Interviewer: The target is an addiction module toxin of the HicA family, and the binder is an antibody Fv.

Target sequence: MSSRLPRVSATEVIKVLEKIGFALSRQSGSHKIYKNAEGRRVTMPYHGNTILKLKTFKSILSDAGLTIEEFIELLKSS

Starting design: VH: QVQLVQSGAEVKKPGASVKVSCKAFGYDFLDYGIHWVRQAPGQGLEWVGWILPILGRTNYAQKFQGRVTMTRDTSISTAYMELSRLRSDDTAVYYCARSKNVTFRLDIWGQGTMVTVSS VL: DIQMTQSPSSVSASVGDRVTIACRASESVENYLNWYQQRPGKAPQLLIYAASNLQSGVPSRFSGSGSGTDFTLTINSLQPEDFATYYCQQGLSFPTTFGGGTKLEIK

Backbone model:
């Protein structure tokens, strides 16, 4: 069990994004666009409970400005 | 019951630093961001900056960049704002206020801390 | 930075009057607009968030409207406790910014 890149769904990632101020900005085809107050933009696949591909998850972390350690801390919090 | 309690009034000379504390009661400190807002005598509200306690991330108004530091101690549910190189136009009441995560809806405010900077 | 302009800067009114206060943003803030009341010597208190939603415990005589750049706070049937200063605030982006305030005084 490595904490470097957990296996997470879009739903789990959205919950973390909301904790750091991202909100749904628009839906475009099969994707949702989330934005935050810092001007960051994250594109989410529309497939809620499916585990994200690792490439997609890495891209989301980068776009959100999150380290993996920060993501894990936020995922554990209520 | 839910409240923010700030440290007492401060009188400082120009060039000094001040550190104001803001202790949270009655809620989970890690679920809310802390904003600092000041109000000079007879003036409006001016945002100083924000800290997200769960991560320790900050964002400061450009005017204060390089002079302000916001920190927290999660073990005692307390946020701090330190302002250095004080000048007379820093004289104001400094408020802390909470918002859910990274939002700007300031639903609970501290009582305010008067900081007076005079020669 | 998004500038917030309030008008009027002050208004005199009587108990029972209807008062409107305007807030204009220098660029669209969508519905991310909050209103605060500050009584003399006290910290501000949240009245309205997301342009039109009343904060818990706020009397229904307060209402907010608008979106984009132009917003209004309305107080119907003023009460003695409503004489205070009112601030709008954009909550779209850092840095959050406040209007200059509107002081509501008893006539």
């Amino acid at each position: 069990m490595s904490s470097r890149l957990p296996r997470v769904s879009a739903t789990e990632v959205i919950k973390v994004l909301e904790k750091i101020g991202f909100a749904l900005s628009r839906q475009s085809g099969s994707h949702k666009i989330y934005k935050n107050a810092e001007g960051r933009r994250v594109t989410m696949p529309y497939h809620g409970n499916t585990i994200l591909k690792l490439k997609t998850f890495k891209s989301i972390l980068s776009d959100a400005g999150l380290t993996i350690e920060e993501f894990i801390e936020l995922l554990k919090s209520s | 019951q839910v409240q923010l309690v700030q440290s007492g009034a401060e009188v400082k000379k120009p060039g000094a630093s001040v550190k104001v504390s803001c202790k949270a009661f009655g809620y989970d400190f890690l679920d809310y961001g802390i904003h600092w807002v000041r109000q000079a005598p007879g003036q409006g509200l001016e945002w100083v900056g924000w800290i997200l306690p769960i991560l320790g991330r900050t964002n400061y108004a450009q005017k204060f960049q390089g002079r302000v530091t916001m920190t927290r101690d999660t073990s005692i549910s307390t946020a701090y704002m330190e302002l250095s190189r004080l000048r007379s136009d820093d004289t104001a009441v400094y408020y802390c206020a909470r918002s859910k995560n990274v939002t700007f809806r300031l639903d609970i405010w501290g009582q305010g801390t008067m900081v007076t900077v005079s020669s | 930075d998004i500038q917030m302009t309030q008008s009027p800067s002050s208004v005199s009114a009587s108990v029972g009057d209807r008062v409107t206060i305007a807030c204009r943003a220098s660029e669209s803030v969508e519905n991310y607009l909050n209103w605060y009341q500050q009584r003399p010597g006290k910290a501000p208190q949240l009245l309205i968030y997301a342009a039109s939603n009343l904060q818990s415990g706020v009397p229904s005589r307060f209402s907010g409207s608008g979106s984009g750049t132009d917003f209004t706070l309305t107080i119907n049937s003023l009460q003695p406790e409503d004489f205070a200063t009112y601030y709008c605030q954009q909550g779209l982006s850092f840095p959050t910014t406040f209007g200059g305030g509107t002081k509501l005084e008893i006539k």

Where does the antibody sit?

Designer: On a patch of helices, strands and loops that includes target Ile20, Ala37, Glu38, Gly65, Glu70 and Leu74. Numbering is sequential along each chain, rather than by an antibody scheme. All structures and outcomes here are computed predictions, and none has been measured.

Interviewer: What happens in the first round, with heavy-chain Arg57→Asn?

Designer: This CDR-H2 arginine forms a salt bridge with target Glu70 and a hydrogen bond to the backbone of target Gly65. The variant ranks lower than the start. Its pose is uncertain, but a short, neutral amide probably cannot supply arginine's reach or charge.

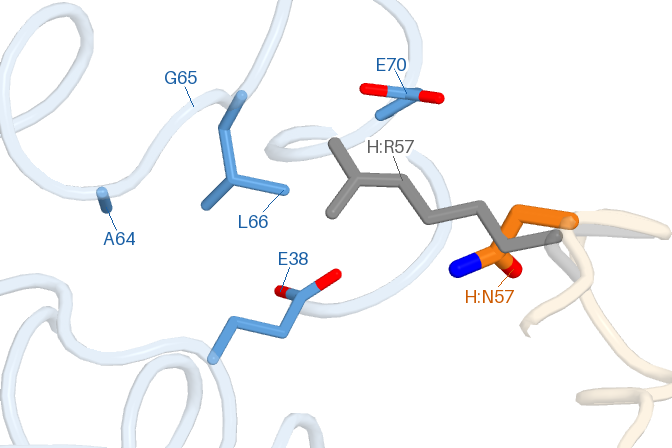
Heavy-chain Arg57→Asn is overlaid on the earlier pose near target Gly65 and Glu70, with the old side chain gray, the new one orange and target residues blue. The close-ups each come from a single predicted structure, whose polar contacts are dashed; only those that persist from model to model count as bonds in the text.

Interviewer: And heavy-chain Arg57→Ser?

Designer: The same salt bridge and hydrogen bond are at stake, and the result is inferior to the start by the score. No reliable placement emerges. Serine can donate a hydrogen bond, but is presumably too short to make this one.

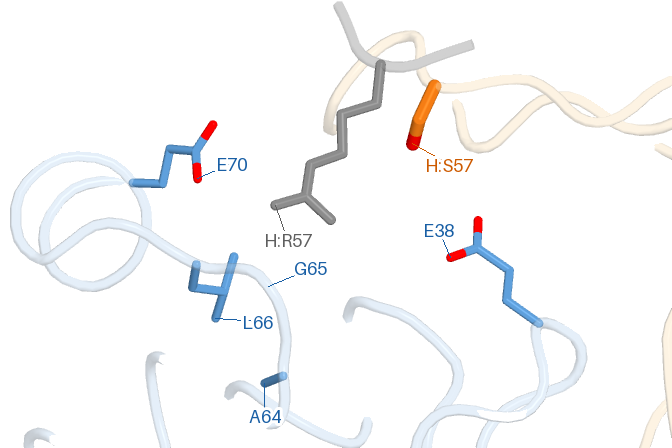
Heavy-chain Arg57→Ser is shown with target Glu38, Gly65 and Glu70.

Interviewer: What about heavy-chain Arg57→Pro?

Designer: Again replacing the partner of target Gly65 and Glu70, this variant is expected to be a weaker binder than the start. Its contacts are unresolved. Proline has neither a charge nor a hydrogen-bond donor, and it may also distort the loop.

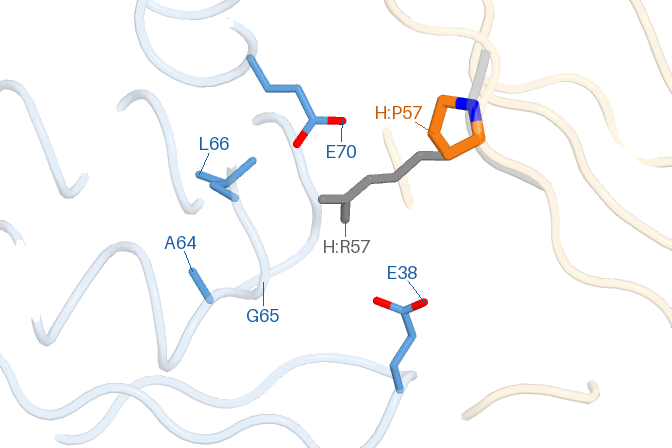
Heavy-chain Arg57→Pro is laid onto the earlier pose beside target Gly65 and Glu70.

Interviewer: How does heavy-chain Leu55→Val fare together with light-chain Tyr32→Phe?

Designer: The leucine, in CDR-H2, rests against target Glu70 and Leu74, while the tyrosine, in CDR-L1, grazes target Ala23. The pair ranks below the start and yields no dependable pose. Valine may fall short of the target surface, or the tyrosine hydroxyl may matter; the effects cannot be separated.

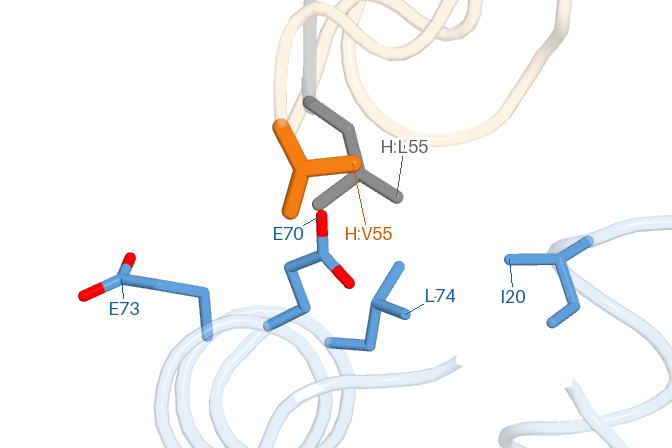
Heavy-chain Leu55→Val appears with target Ile20, Glu70 and Leu74.

Interviewer: What does light-chain Leu92→Val do?

Designer: This CDR-L3 leucine only brushes target Ala37. The variant ranks about level with the start, so leucine stays. Valine makes the same faint contact, which suggests that little depends on the difference between them.

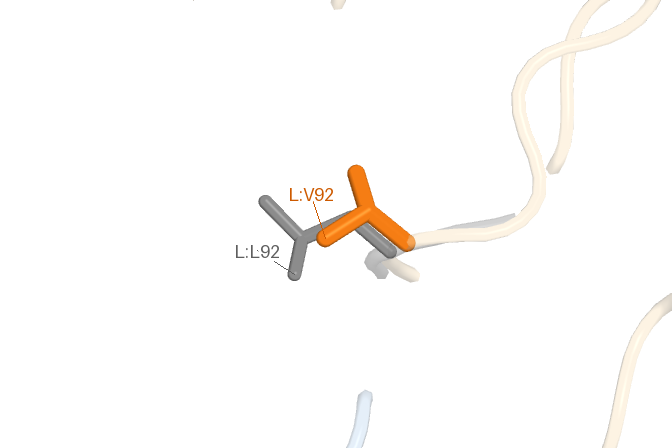
Light-chain Leu92→Val is shown with no target residue near enough to draw.

Interviewer: And heavy-chain Val102→Tyr, in CDR-H3?

Designer: The valine lies against target Ile20 and Gly21. With tyrosine, the design is expected to bind more weakly than the start. It cannot be placed with confidence, but a large ring plausibly crowds a spot where valine sits close to the target backbone.

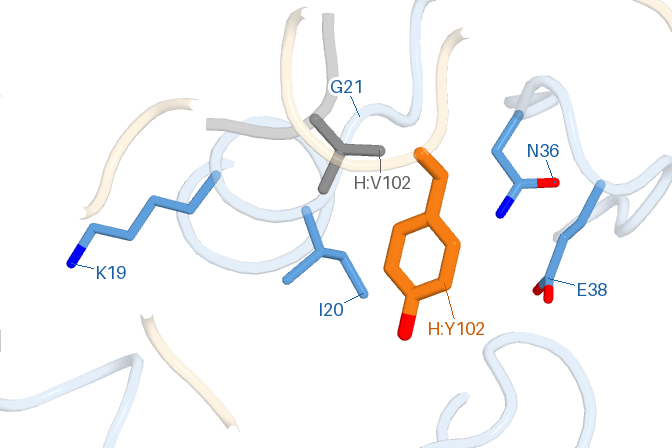
Heavy-chain Val102→Tyr is drawn near target Lys19, Ile20 and Gly21.

Interviewer: What comes of combining heavy-chain Arg57→Met and Asn59→Leu?

Designer: The arginine engages target Gly65 and Glu70, and the asparagine just reaches target Glu38. By the score, the combination is inferior to the start, and its geometry is unclear. Methionine is long but uncharged, and nonpolar side chains may suit this acidic area poorly, though neither replacement can be blamed alone.

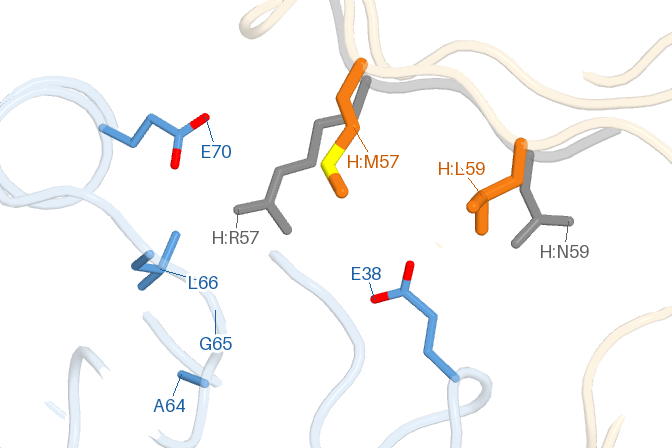
Heavy-chain Arg57→Met and Asn59→Leu are overlaid on the earlier pose near target Glu38, Gly65 and Glu70.

Interviewer: How about heavy-chain Asp31→Pro with heavy-chain Leu55→Trp?

Designer: The aspartate, in CDR-H1, skims target Ser78, and the leucine leans on target Glu70 and Leu74. This variant ranks lower, leaving the start as the best design so far. Without a trustworthy pose, I can only suggest that tryptophan is too bulky, that proline strains its loop, or both.

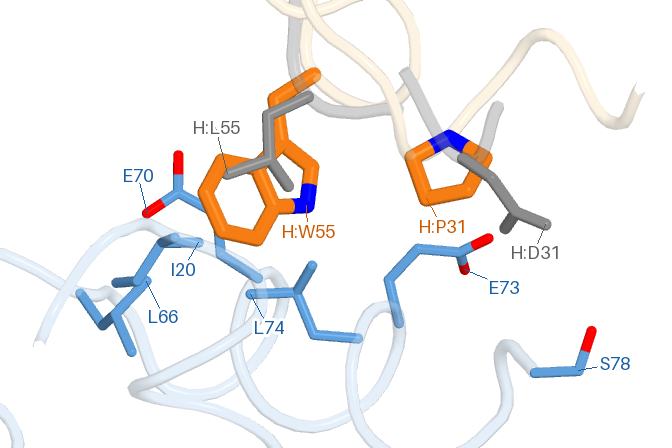
Heavy-chain Asp31→Pro and Leu55→Trp are laid onto the earlier pose with target Glu70, Leu74 and Ser78.

Interviewer: The next round pairs heavy-chain Phe104→Leu with light-chain Thr96→Phe. What happens?

Designer: Beforehand, the CDR-H3 phenylalanine presses against target Ala37, and the CDR-L3 threonine has no consistent target contact. The pair ranks higher than the start, and both replacements carry forward.

Light-chain Phe96 now covers target Ala37, while heavy-chain Leu104 only grazes it. Elsewhere, heavy-chain Leu55 gains contact with target Ile20, and heavy-chain Arg57 gains a salt bridge to target Glu38. Presenting the ring from the light chain may seat the whole antibody better, but the credit belongs to the pair.

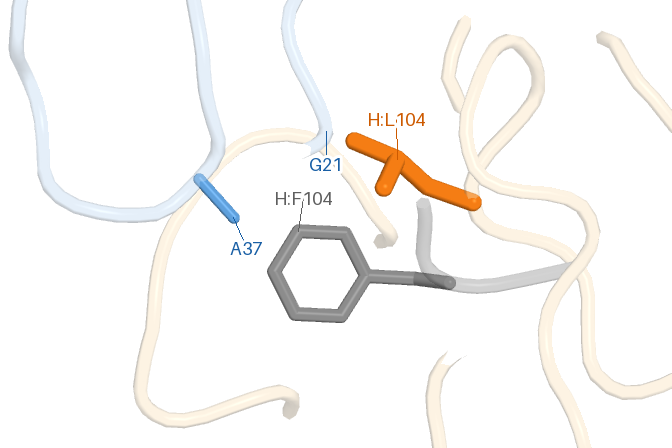
Heavy-chain Phe104→Leu is shown near target Gly21 and Ala37, with the old binder laid onto the new pose.

Interviewer: On that background, what does light-chain Ser93→Thr do?

Designer: This CDR-L3 serine lightly touches target Ala37. The variant is comparable by the score to the best design so far and is not kept. Threonine adds a hydrogen bond to that alanine's backbone, perhaps gaining little because it displaces a similar bond to water.

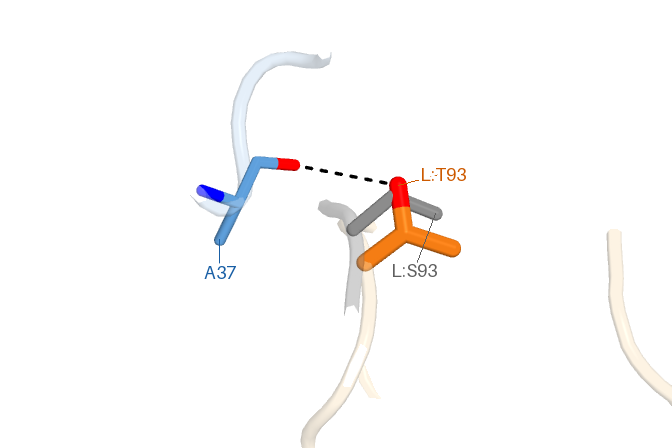
Light-chain Ser93→Thr appears beside target Ala37.

Interviewer: And light-chain Ser93→Leu?

Designer: Starting from the same glancing contact with target Ala37, this variant is expected to be a stronger binder and becomes the best design so far. Leucine brushes target Asn36, Ala37 and Gly39. It may shield more of that stretch from water, although such faint contacts do not fully explain the gain.

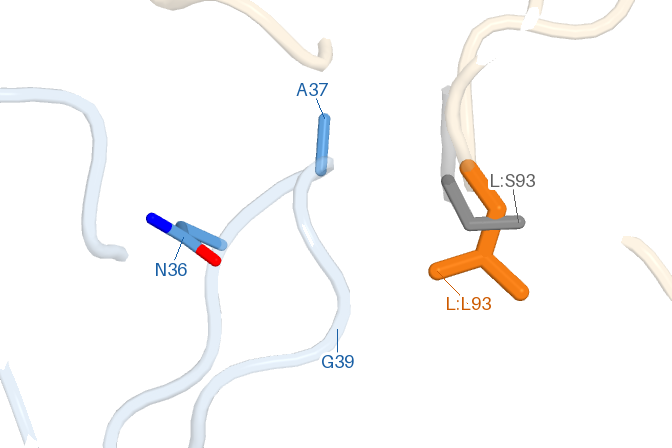
Light-chain Ser93→Leu is drawn with target Asn36, Ala37 and Gly39.

Interviewer: What about heavy-chain Leu55→Ile?

Designer: At this stage the leucine contacts target Ile20, Glu70 and Leu74. Isoleucine is superior by the score and carries forward. It stays against target Glu70 and Leu74 but gives up Ile20, and heavy-chain Trp50 loses its packing against target Glu38. The contacts therefore do not explain the improvement. Isoleucine's branching near the backbone might favor a useful loop shape while retaining more reach than valine.

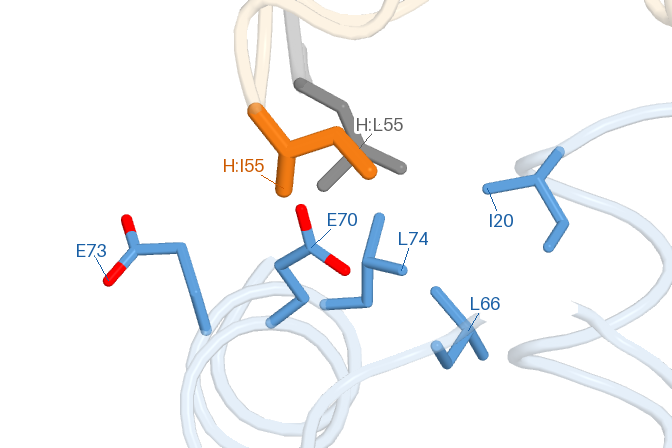
Heavy-chain Leu55→Ile is shown among target Ile20, Glu70 and Leu74.

Interviewer: How does light-chain Leu93→Glu compare?

Designer: The leucine skims target Asn36, Ala37 and Gly39. Glutamate ranks lower than the best design so far. It retains only a faint touch on target Ala37, and light-chain Phe96 loses its packing there. A negative charge may be unwelcome beside a loop that carries target Glu38.

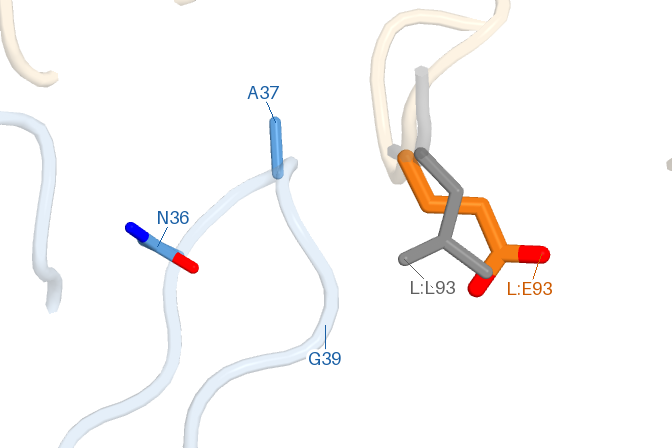
Light-chain Leu93→Glu appears with target Asn36, Ala37 and Gly39.

Interviewer: And heavy-chain Thr103→Ile?

Designer: This CDR-H3 threonine has no stable contact with the target. Predicted binding is about unchanged, so threonine stays. Isoleucine settles against target Ala37 while light-chain Phe96 loses that contact, which looks like an even trade around a small side chain.

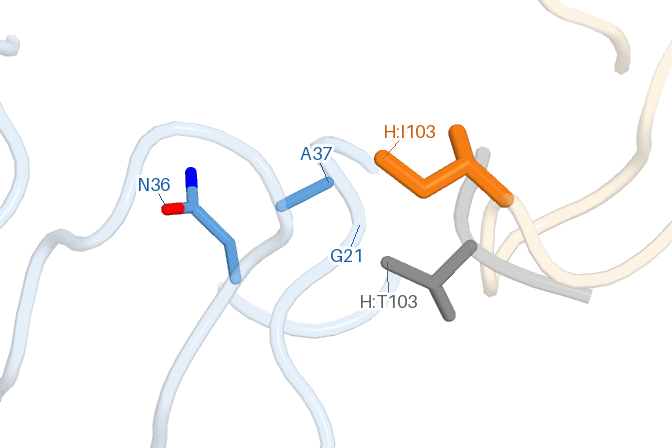
Heavy-chain Thr103→Ile is drawn near target Gly21, Asn36 and Ala37.

Interviewer: What happens with light-chain Leu93→Phe?

Designer: It replaces leucine's light contacts with target Asn36, Ala37 and Gly39, and is expected to give a weaker binder than the best design so far. The new ring lies against target Ala37 and Gly39, but light-chain Phe96 no longer rests on the alanine. The rings may compete for the same small surface.

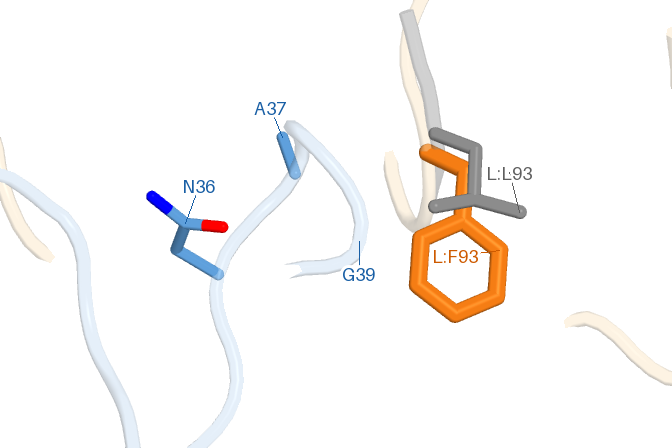
Light-chain Leu93→Phe is shown beside target Asn36, Ala37 and Gly39.

Interviewer: Which design is best overall?

Designer: The one carrying heavy-chain Leu55→Ile and Phe104→Leu with light-chain Ser93→Leu and Thr96→Phe. It ranks far higher than the start, and its interface is predicted with moderate confidence.

Final design: VH: QVQLVQSGAEVKKPGASVKVSCKAFGYDFLDYGIHWVRQAPGQGLEWVGWILPIIGRTNYAQKFQGRVTMTRDTSISTAYMELSRLRSDDTAVYYCARSKNVTLRLDIWGQGTMVTVSS VL: DIQMTQSPSSVSASVGDRVTIACRASESVENYLNWYQQRPGKAPQLLIYAASNLQSGVPSRFSGSGSGTDFTLTINSLQPEDFATYYCQQGLLFPFTFGGGTKLEIK

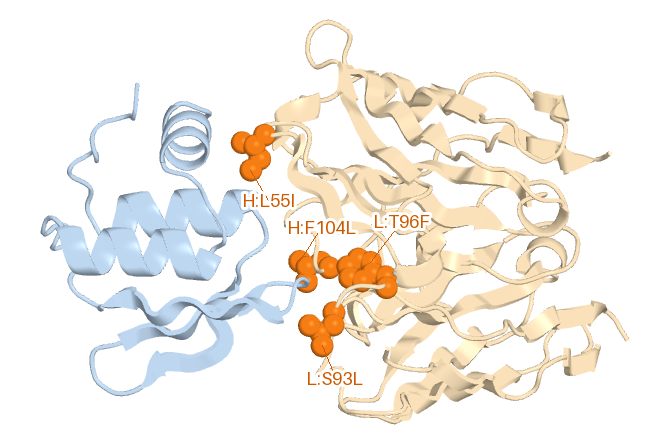
The whole final complex shows the target in pale blue and the binder in pale orange, with side chains that differ from the start as orange spheres.

Interviewer: So what does this target want from a binder?

Designer: The predictions favor aliphatic side chains in CDR-H2, with heavy-chain Leu52 against target Ile20, and heavy-chain Ile54 and Ile55 against target Leu74, the latter also meeting target Glu70. They favor a long, positive hydrogen-bond donor at heavy-chain 57. In the final model, that arginine pairs with target Glu38 and bonds to the backbone of target Ala64 and Gly65, despite the like charge of target Arg40 nearby.

At target Ala37 they favor the aromatic rings of light-chain Phe96 and Phe94; the latter also contacts target Glu38 and makes a backbone-to-backbone hydrogen bond with the alanine. Leucines at heavy-chain 104 and light-chain 93 accompany them.

They argue against giving up heavy-chain Arg57, enlarging heavy-chain Val102 to tyrosine, or exchanging light-chain Leu93 for glutamate or phenylalanine. Valine and tryptophan at heavy-chain 55 are suspect, though each appears only alongside another replacement. Further packing around target Ala37 brings no predicted gain when it displaces the ring already there.